Designing a minibinder against an Alistipes DUF2380 protein

The target was a DUF2380 domain-containing protein from Alistipes: MKRLLLALAAACSLLTAAAQQTPTYVYGIDFSLARVSGANESDQQFAEAFRRINQLLITEADKYDFARALRQPQLSVDIDPMLQRLDACGYERLRDTKHTATDEEVRAAIASYELEEQEGTGIVLVALLLDKPSAKALYEMVIFDIATREVRCIERVEGHAGGFGLRNFWANTIREVLKTWRREHREPLLP

The starting binder had 65 residues: MLSNADVERMSVDEIEARLPSIPDPAVRAHGARAVEELREDGYTHVEPGSFGDSDDELRRNLRAA

The predicted pose of the binder on its target:
């Protein structure tokens, strides 16, 4: 029994060493809960911008460098599930700024994601408020287990807007969030 | 010379017309991209707050042109 347990412990150590490279996926920016304050663009313009902001994470990955910000050089970015989710979003409450998504609502969104991966670590920024008068957006950085949807981290972060055009103006908030995150989190959050 | 407020209200057509007068080709390219992005979203004018810190060189050149 002790020799079997030691052999299992050694095998588990080898599996643990291999699992230190746990697959990590960034699923993009979830705008489905977002509220927009003080901006005159239409809901359709925002819906189009939200899709195109997610596309920037692929086409301009060096500018929106999640691997650098999270100190996870092996992570992958996969926005396809998010694009499908946002295409189904009606944004009926986009302008209702009397409510900001609660952590319970964010956890419910995480649980509802339709993802191809069956295991690993998932990462998403959930947009809470885009505030034009202050030129800021508020997000939650969410880190979760893909298999169980257990949330390991919910942390509020904000970033300043800026840039030409609706997409670029709000995309800059994400670049600033990543820059701030790296500065304030000197160690990898993921084991 | 225009004020910062004048540049913040500039039409996209005015920006485009001023680009050839900008001596630095990198700043001209920056302005051309701004024109493209504004037009793609259907803007006819710059929106207040569009110029950030990375746009200071473009702002200065548009003021001078």

The target's site comprised loop residues E41 and G162 to G165, including F164, and helical residues Q45, E48, A49, R52, K132, L166 to F169, N172 and R175. All structures and binding effects were computed, not measured. Each step altered the incumbent, the best design so far, and only improvements were carried forward.

1. A34L enlarged a side chain in helix 3 of the starting binder, which had no reliable placement on the target. Carrying it, the binder was predicted to bind more weakly. It remained unplaced, so no contacts explained the loss.

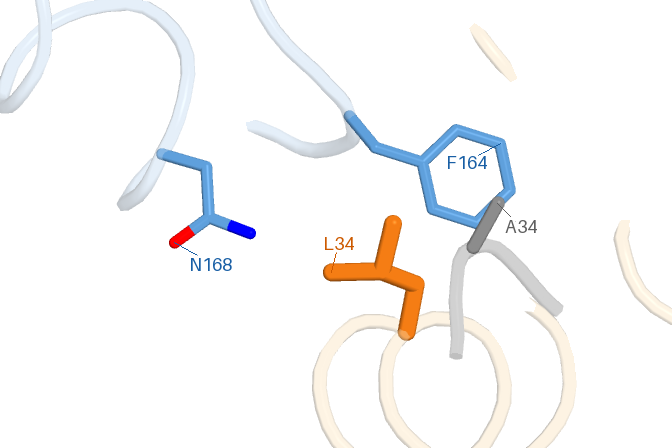
A34L near target F164 and N168, with the old side chain gray, the new one orange and target residues blue. Only one of the repeated predictions is pictured each time, with dashes for its possible hydrogen bonds; the text goes by what most predictions agree on, which may be fewer bonds.

2. S50H and G52Q replaced small loop residues with no assignable contacts. With both, the modelled hold on the target tightened, giving a new incumbent. The binder now had a defined position, with H50 against target G163 and F164, and Q52 against target G162 and G163. Larger side chains may have covered the backbone that glycines leave exposed, though neither substitution was isolated here.

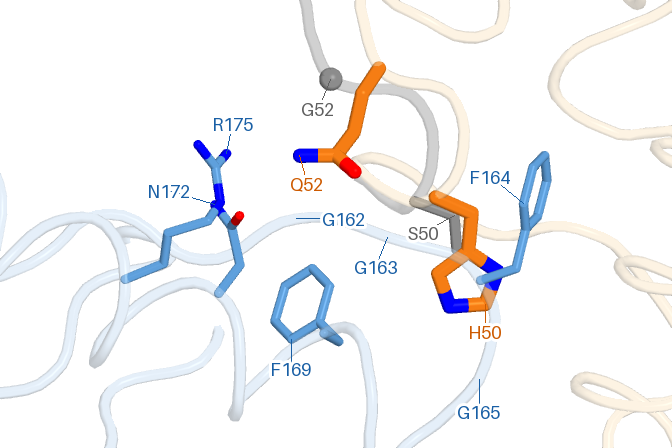
S50H and G52Q beside target G162, G163 and F164.

3. Y43F and L58F came together. The binder's loop Y43 had hydrogen-bonded to target E41 and touched G165 and L166, while its L58, in helix 4, met target F164. When both were applied, predicted binding fell sharply. No reliable complex remained, possibly because phenylalanine lacks tyrosine's hydroxyl.

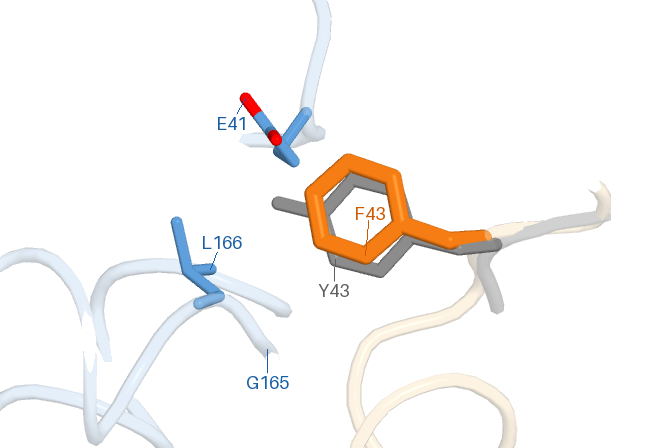
Y43F laid onto the earlier pose, near target E41, G165 and L166.

4. E37S and F51Y altered two residues touching target F164, in helix 3 and the following loop. The glutamate had also formed salt bridges with target R52 and R167. Carrying both, the binder was expected to be far weaker than the incumbent. It could not be placed; lost charge pairing or the added tyrosine hydroxyl could have been responsible.

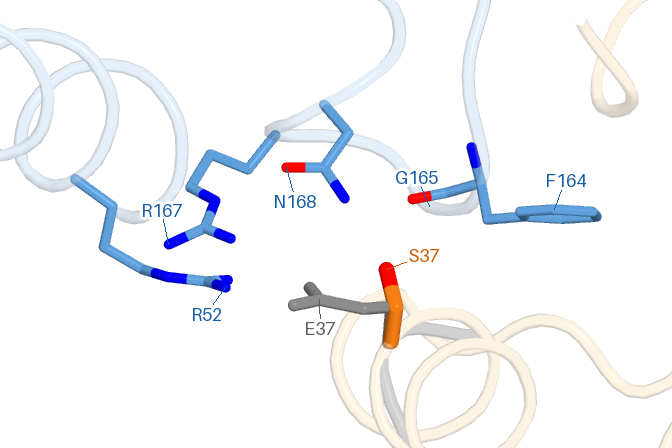
E37S superimposed on the earlier pose, near target R52, F164 and R167.

5. Y43F alone removed the hydroxyl from the ring that had contacted target E41, G165 and L166. With it, the computed hold loosened greatly. The binder's position became uncertain, suggesting that the hydrogen bond mattered and that this substitution could have accounted for step 3.

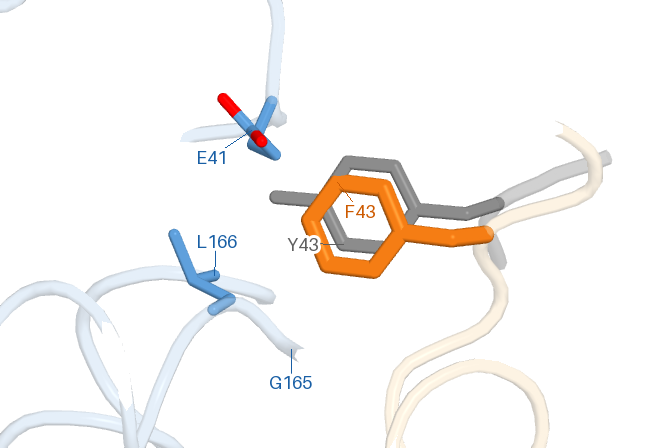
Y43F beside target E41, G165 and L166.

6. E37Q neutralized the partner of target R52 and R167, while F51W enlarged a ring resting on target F164. When both were made, predicted binding dropped steeply. No dependable pose emerged. Glutamine cannot form salt bridges and tryptophan may have been too bulky, but their effects were inseparable.

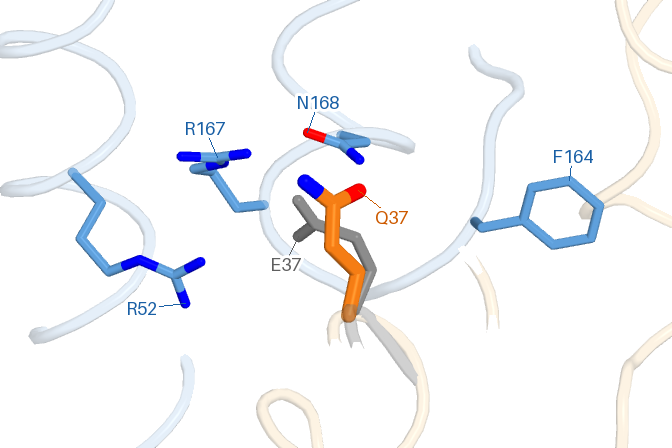
E37Q overlaid on the earlier pose, with target R52, F164 and R167.

7. G42S changed a loop residue without lasting target contact, and H50Y changed one lying against target G163 and F164. Carrying the pair, the binder was predicted to be much weaker. Its placement was lost, perhaps because the loop needed glycine's flexibility or histidine's smaller ring.

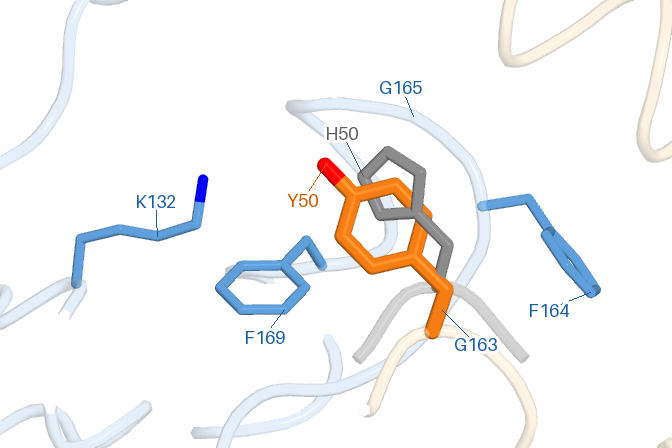
H50Y near target G163, F164 and F169.

8. Y43F again altered the partner of target E41, while L58A shortened a side chain touching target F164. With both, the modelled hold loosened severely. No credible complex formed. Since Y43F alone had done likewise, this revealed little about the alanine.

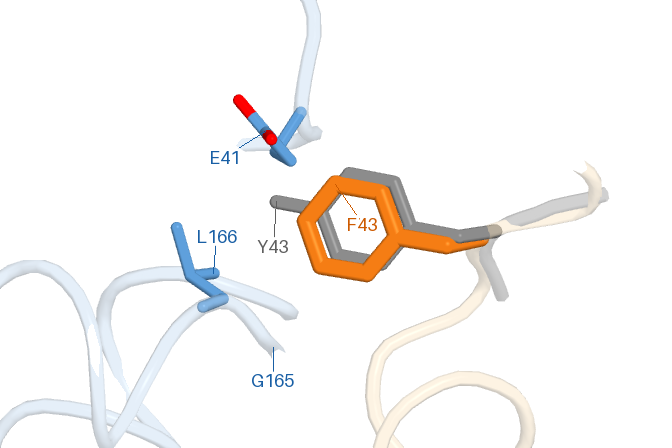
Y43F set onto the earlier pose, beside target E41, G165 and L166.

9. E37I replaced the acid paired with target R52 and R167, and L58P replaced a leucine against target F164. When these were applied, computed binding went far down. The binder had no settled position. Either the missing charge or proline's tendency to disrupt helices could have contributed.

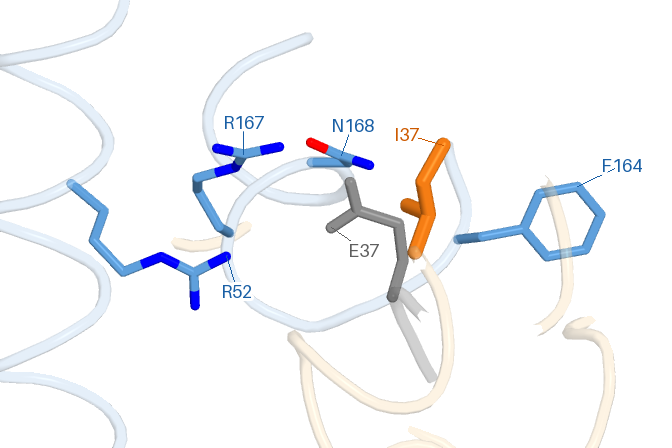
E37I laid onto the earlier pose, near target R52, F164 and R167.

10. Y43V and F51I put branched aliphatic side chains where rings had met target E41, G165, L166 and F164. Carrying them, the binder was expected to bind far less well. It could not be positioned reliably, plausibly because both aromatic packing and the tyrosine's hydrogen bond were gone.

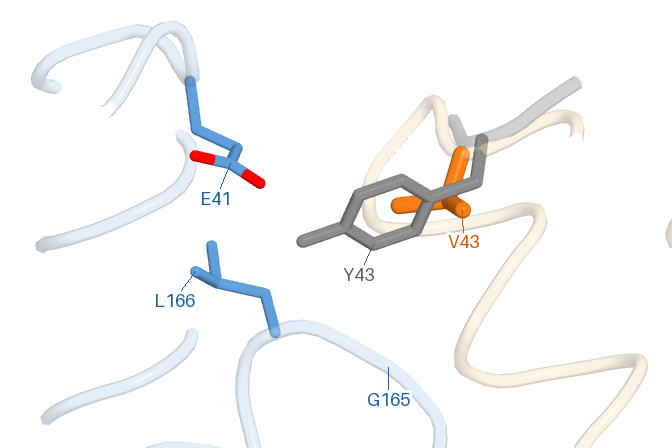
Y43V beside target E41, G165 and L166.

11. D41W in helix 3 came with S54D, at a loop position lacking steady contact. Binder D41 had paired with target R52, touched G165 and L166, and made hydrogen bonds involving backbone with Q45, L166 and R167. With both substitutions, the predicted hold tightened greatly, and this became the incumbent. Binder W41 kept only the target Q45 bond among those polar links, but lay against target Q45, E48, A49, R52 and G165 to R167. Binder D54 still made no steady contact. The broad indole surface was the likelier cause, although it was not tested alone.

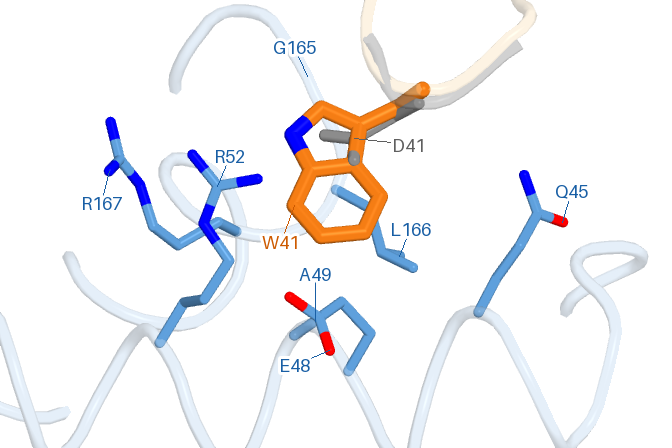
D41W among target Q45, E48, A49, R52 and G165 to R167.

12. H30N replaced a helix 3 residue that only grazed target F164. When it was applied, predicted binding went up, and the substitution was kept. Binder N30 made no lasting target contact, while binder Q52 gained a hydrogen bond to target N172. The benefit may therefore have been indirect.

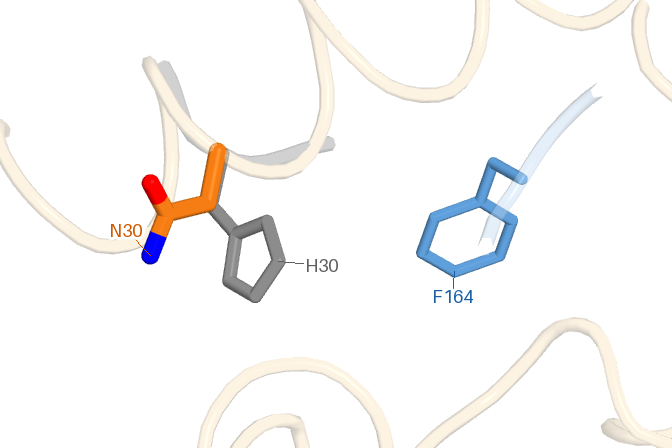
H30N near target F164.

13. A34D and E40S changed helix 3, where the alanine had touched target F164 and the glutamate had formed a salt bridge with target R52. Carrying both, the binder was predicted to be weaker. Its D34 still met target F164, but its S40 had no steady partner. Binder E37 lost its target F164 contact and traded a hydrogen bond to target N168 for packing; binder V46 reached target F164, and binder H50 left target F169. Charge beside a nonpolar ring, or the lost salt bridge, may have been costly.

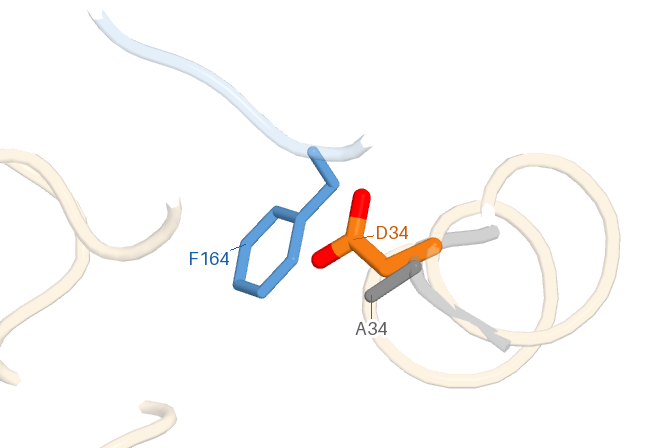
A34D beside target F164.

14. W41G removed the broadly packed indole, and H50V replaced a residue that had touched target G163, F164 and F169 and shared a backbone hydrogen bond with G163. With both, the computed hold loosened drastically. No trustworthy pose survived, probably because so much packing surface disappeared at once.

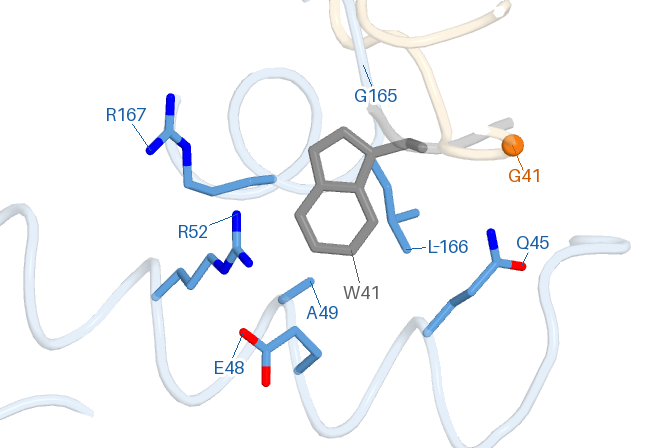
W41G superimposed on the earlier pose, near target Q45, R52 and L166.

15. L38Q put an amide in helix 3 where leucine had rested on target F164. When it was made, predicted binding fell steeply. The binder could no longer be placed, suggesting that this position needed a nonpolar side chain.

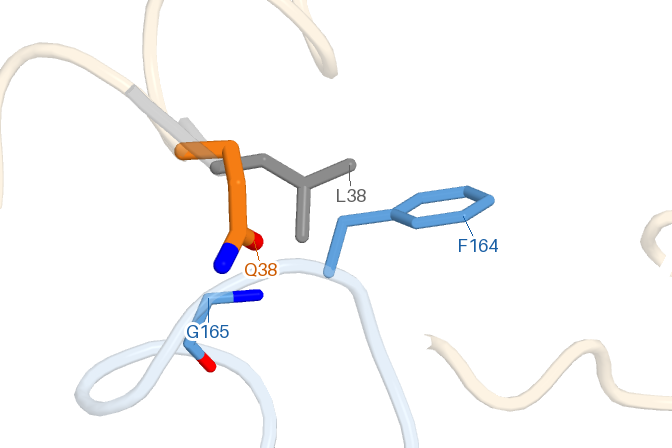
L38Q overlaid on the earlier pose, with target F164 and G165.

16. E37Y and Y43F were combined. The glutamate had engaged target F164, R167 and N168, and the original tyrosine target E41, G165 and L166. Carrying both, the binder was expected to be far weaker. Its pose became uncertain, as in every Y43F variant, so the share due to E37Y was unclear.

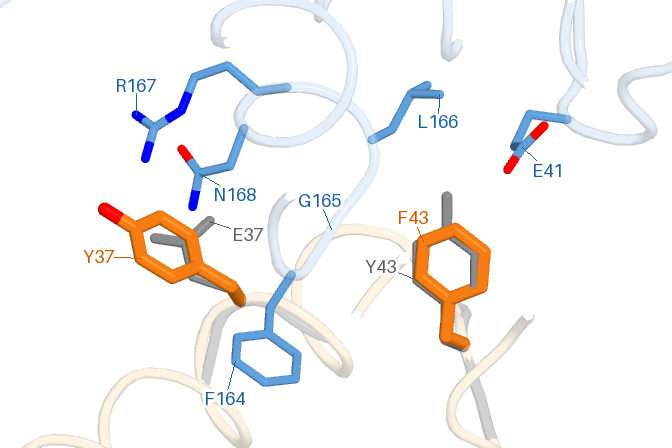
E37Y and Y43F laid onto the earlier pose, near target E41, F164 and R167.

17. Q52G restored the starting glycine where glutamine had covered target G162 and G163 and hydrogen-bonded to N172. With it, the modelled hold loosened. Binder G52 merely brushed those glycines, and binder E37 lost its bond to target N168. A new salt bridge from binder D54 to target R175 apparently did not compensate.

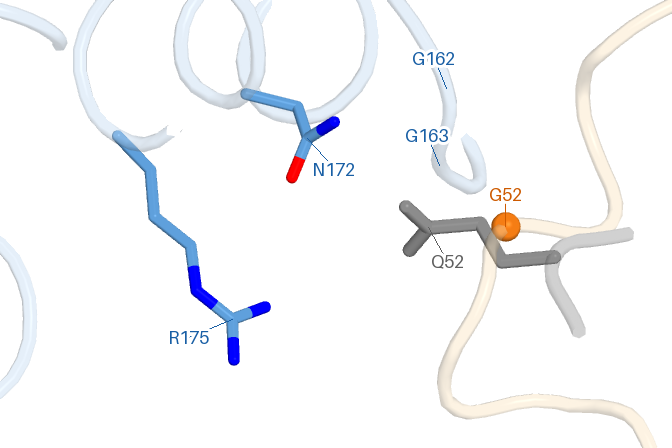
Q52G near target G162, G163, N172 and R175.

The best design came from step 12, carried H30N, D41W, S50H, G52Q and S54D, and was predicted to bind far better than the start, through a confidently modelled interface: MLSNADVERMSVDEIEARLPSIPDPAVRANGARAVEELREWGYTHVEPGHFQDDDDELRRNLRAA

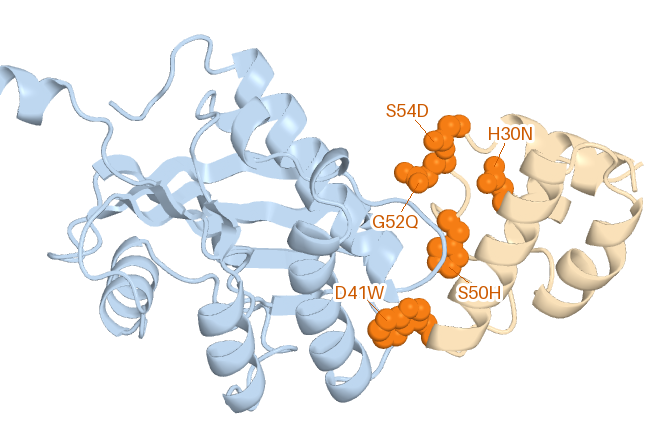
The final complex, with the target pale blue, the binder pale orange and side chains changed from the start as orange spheres.

The predictions favored surrounding target F164 with nonpolar binder residues A34, L38 and F51, alongside binder E37, H50 and D55. They also favored a large aromatic at binder position 41, spanning the target's Q45 to R52 and G165 to R167 stretches. Single substitutions supported the binder's leucine at 38, hydroxyl-bearing tyrosine at 43, glutamine over glycine at 52 and asparagine over histidine at 30.

Binder acids E37, E40 and E47 paired with target R167, R52 and K132 respectively, although binder E47 also lay near the like-charged target E41. The backbones of binder G49 and H50 bonded to target G163. The clearest changes to avoid in the binder were removing the hydroxyl at 43 and making 38 polar. Losing the acids at 37 or 40, adding charge at 34, or replacing W41, H50 or F51 was also disfavored in the predictions, though tested only alongside other substitutions.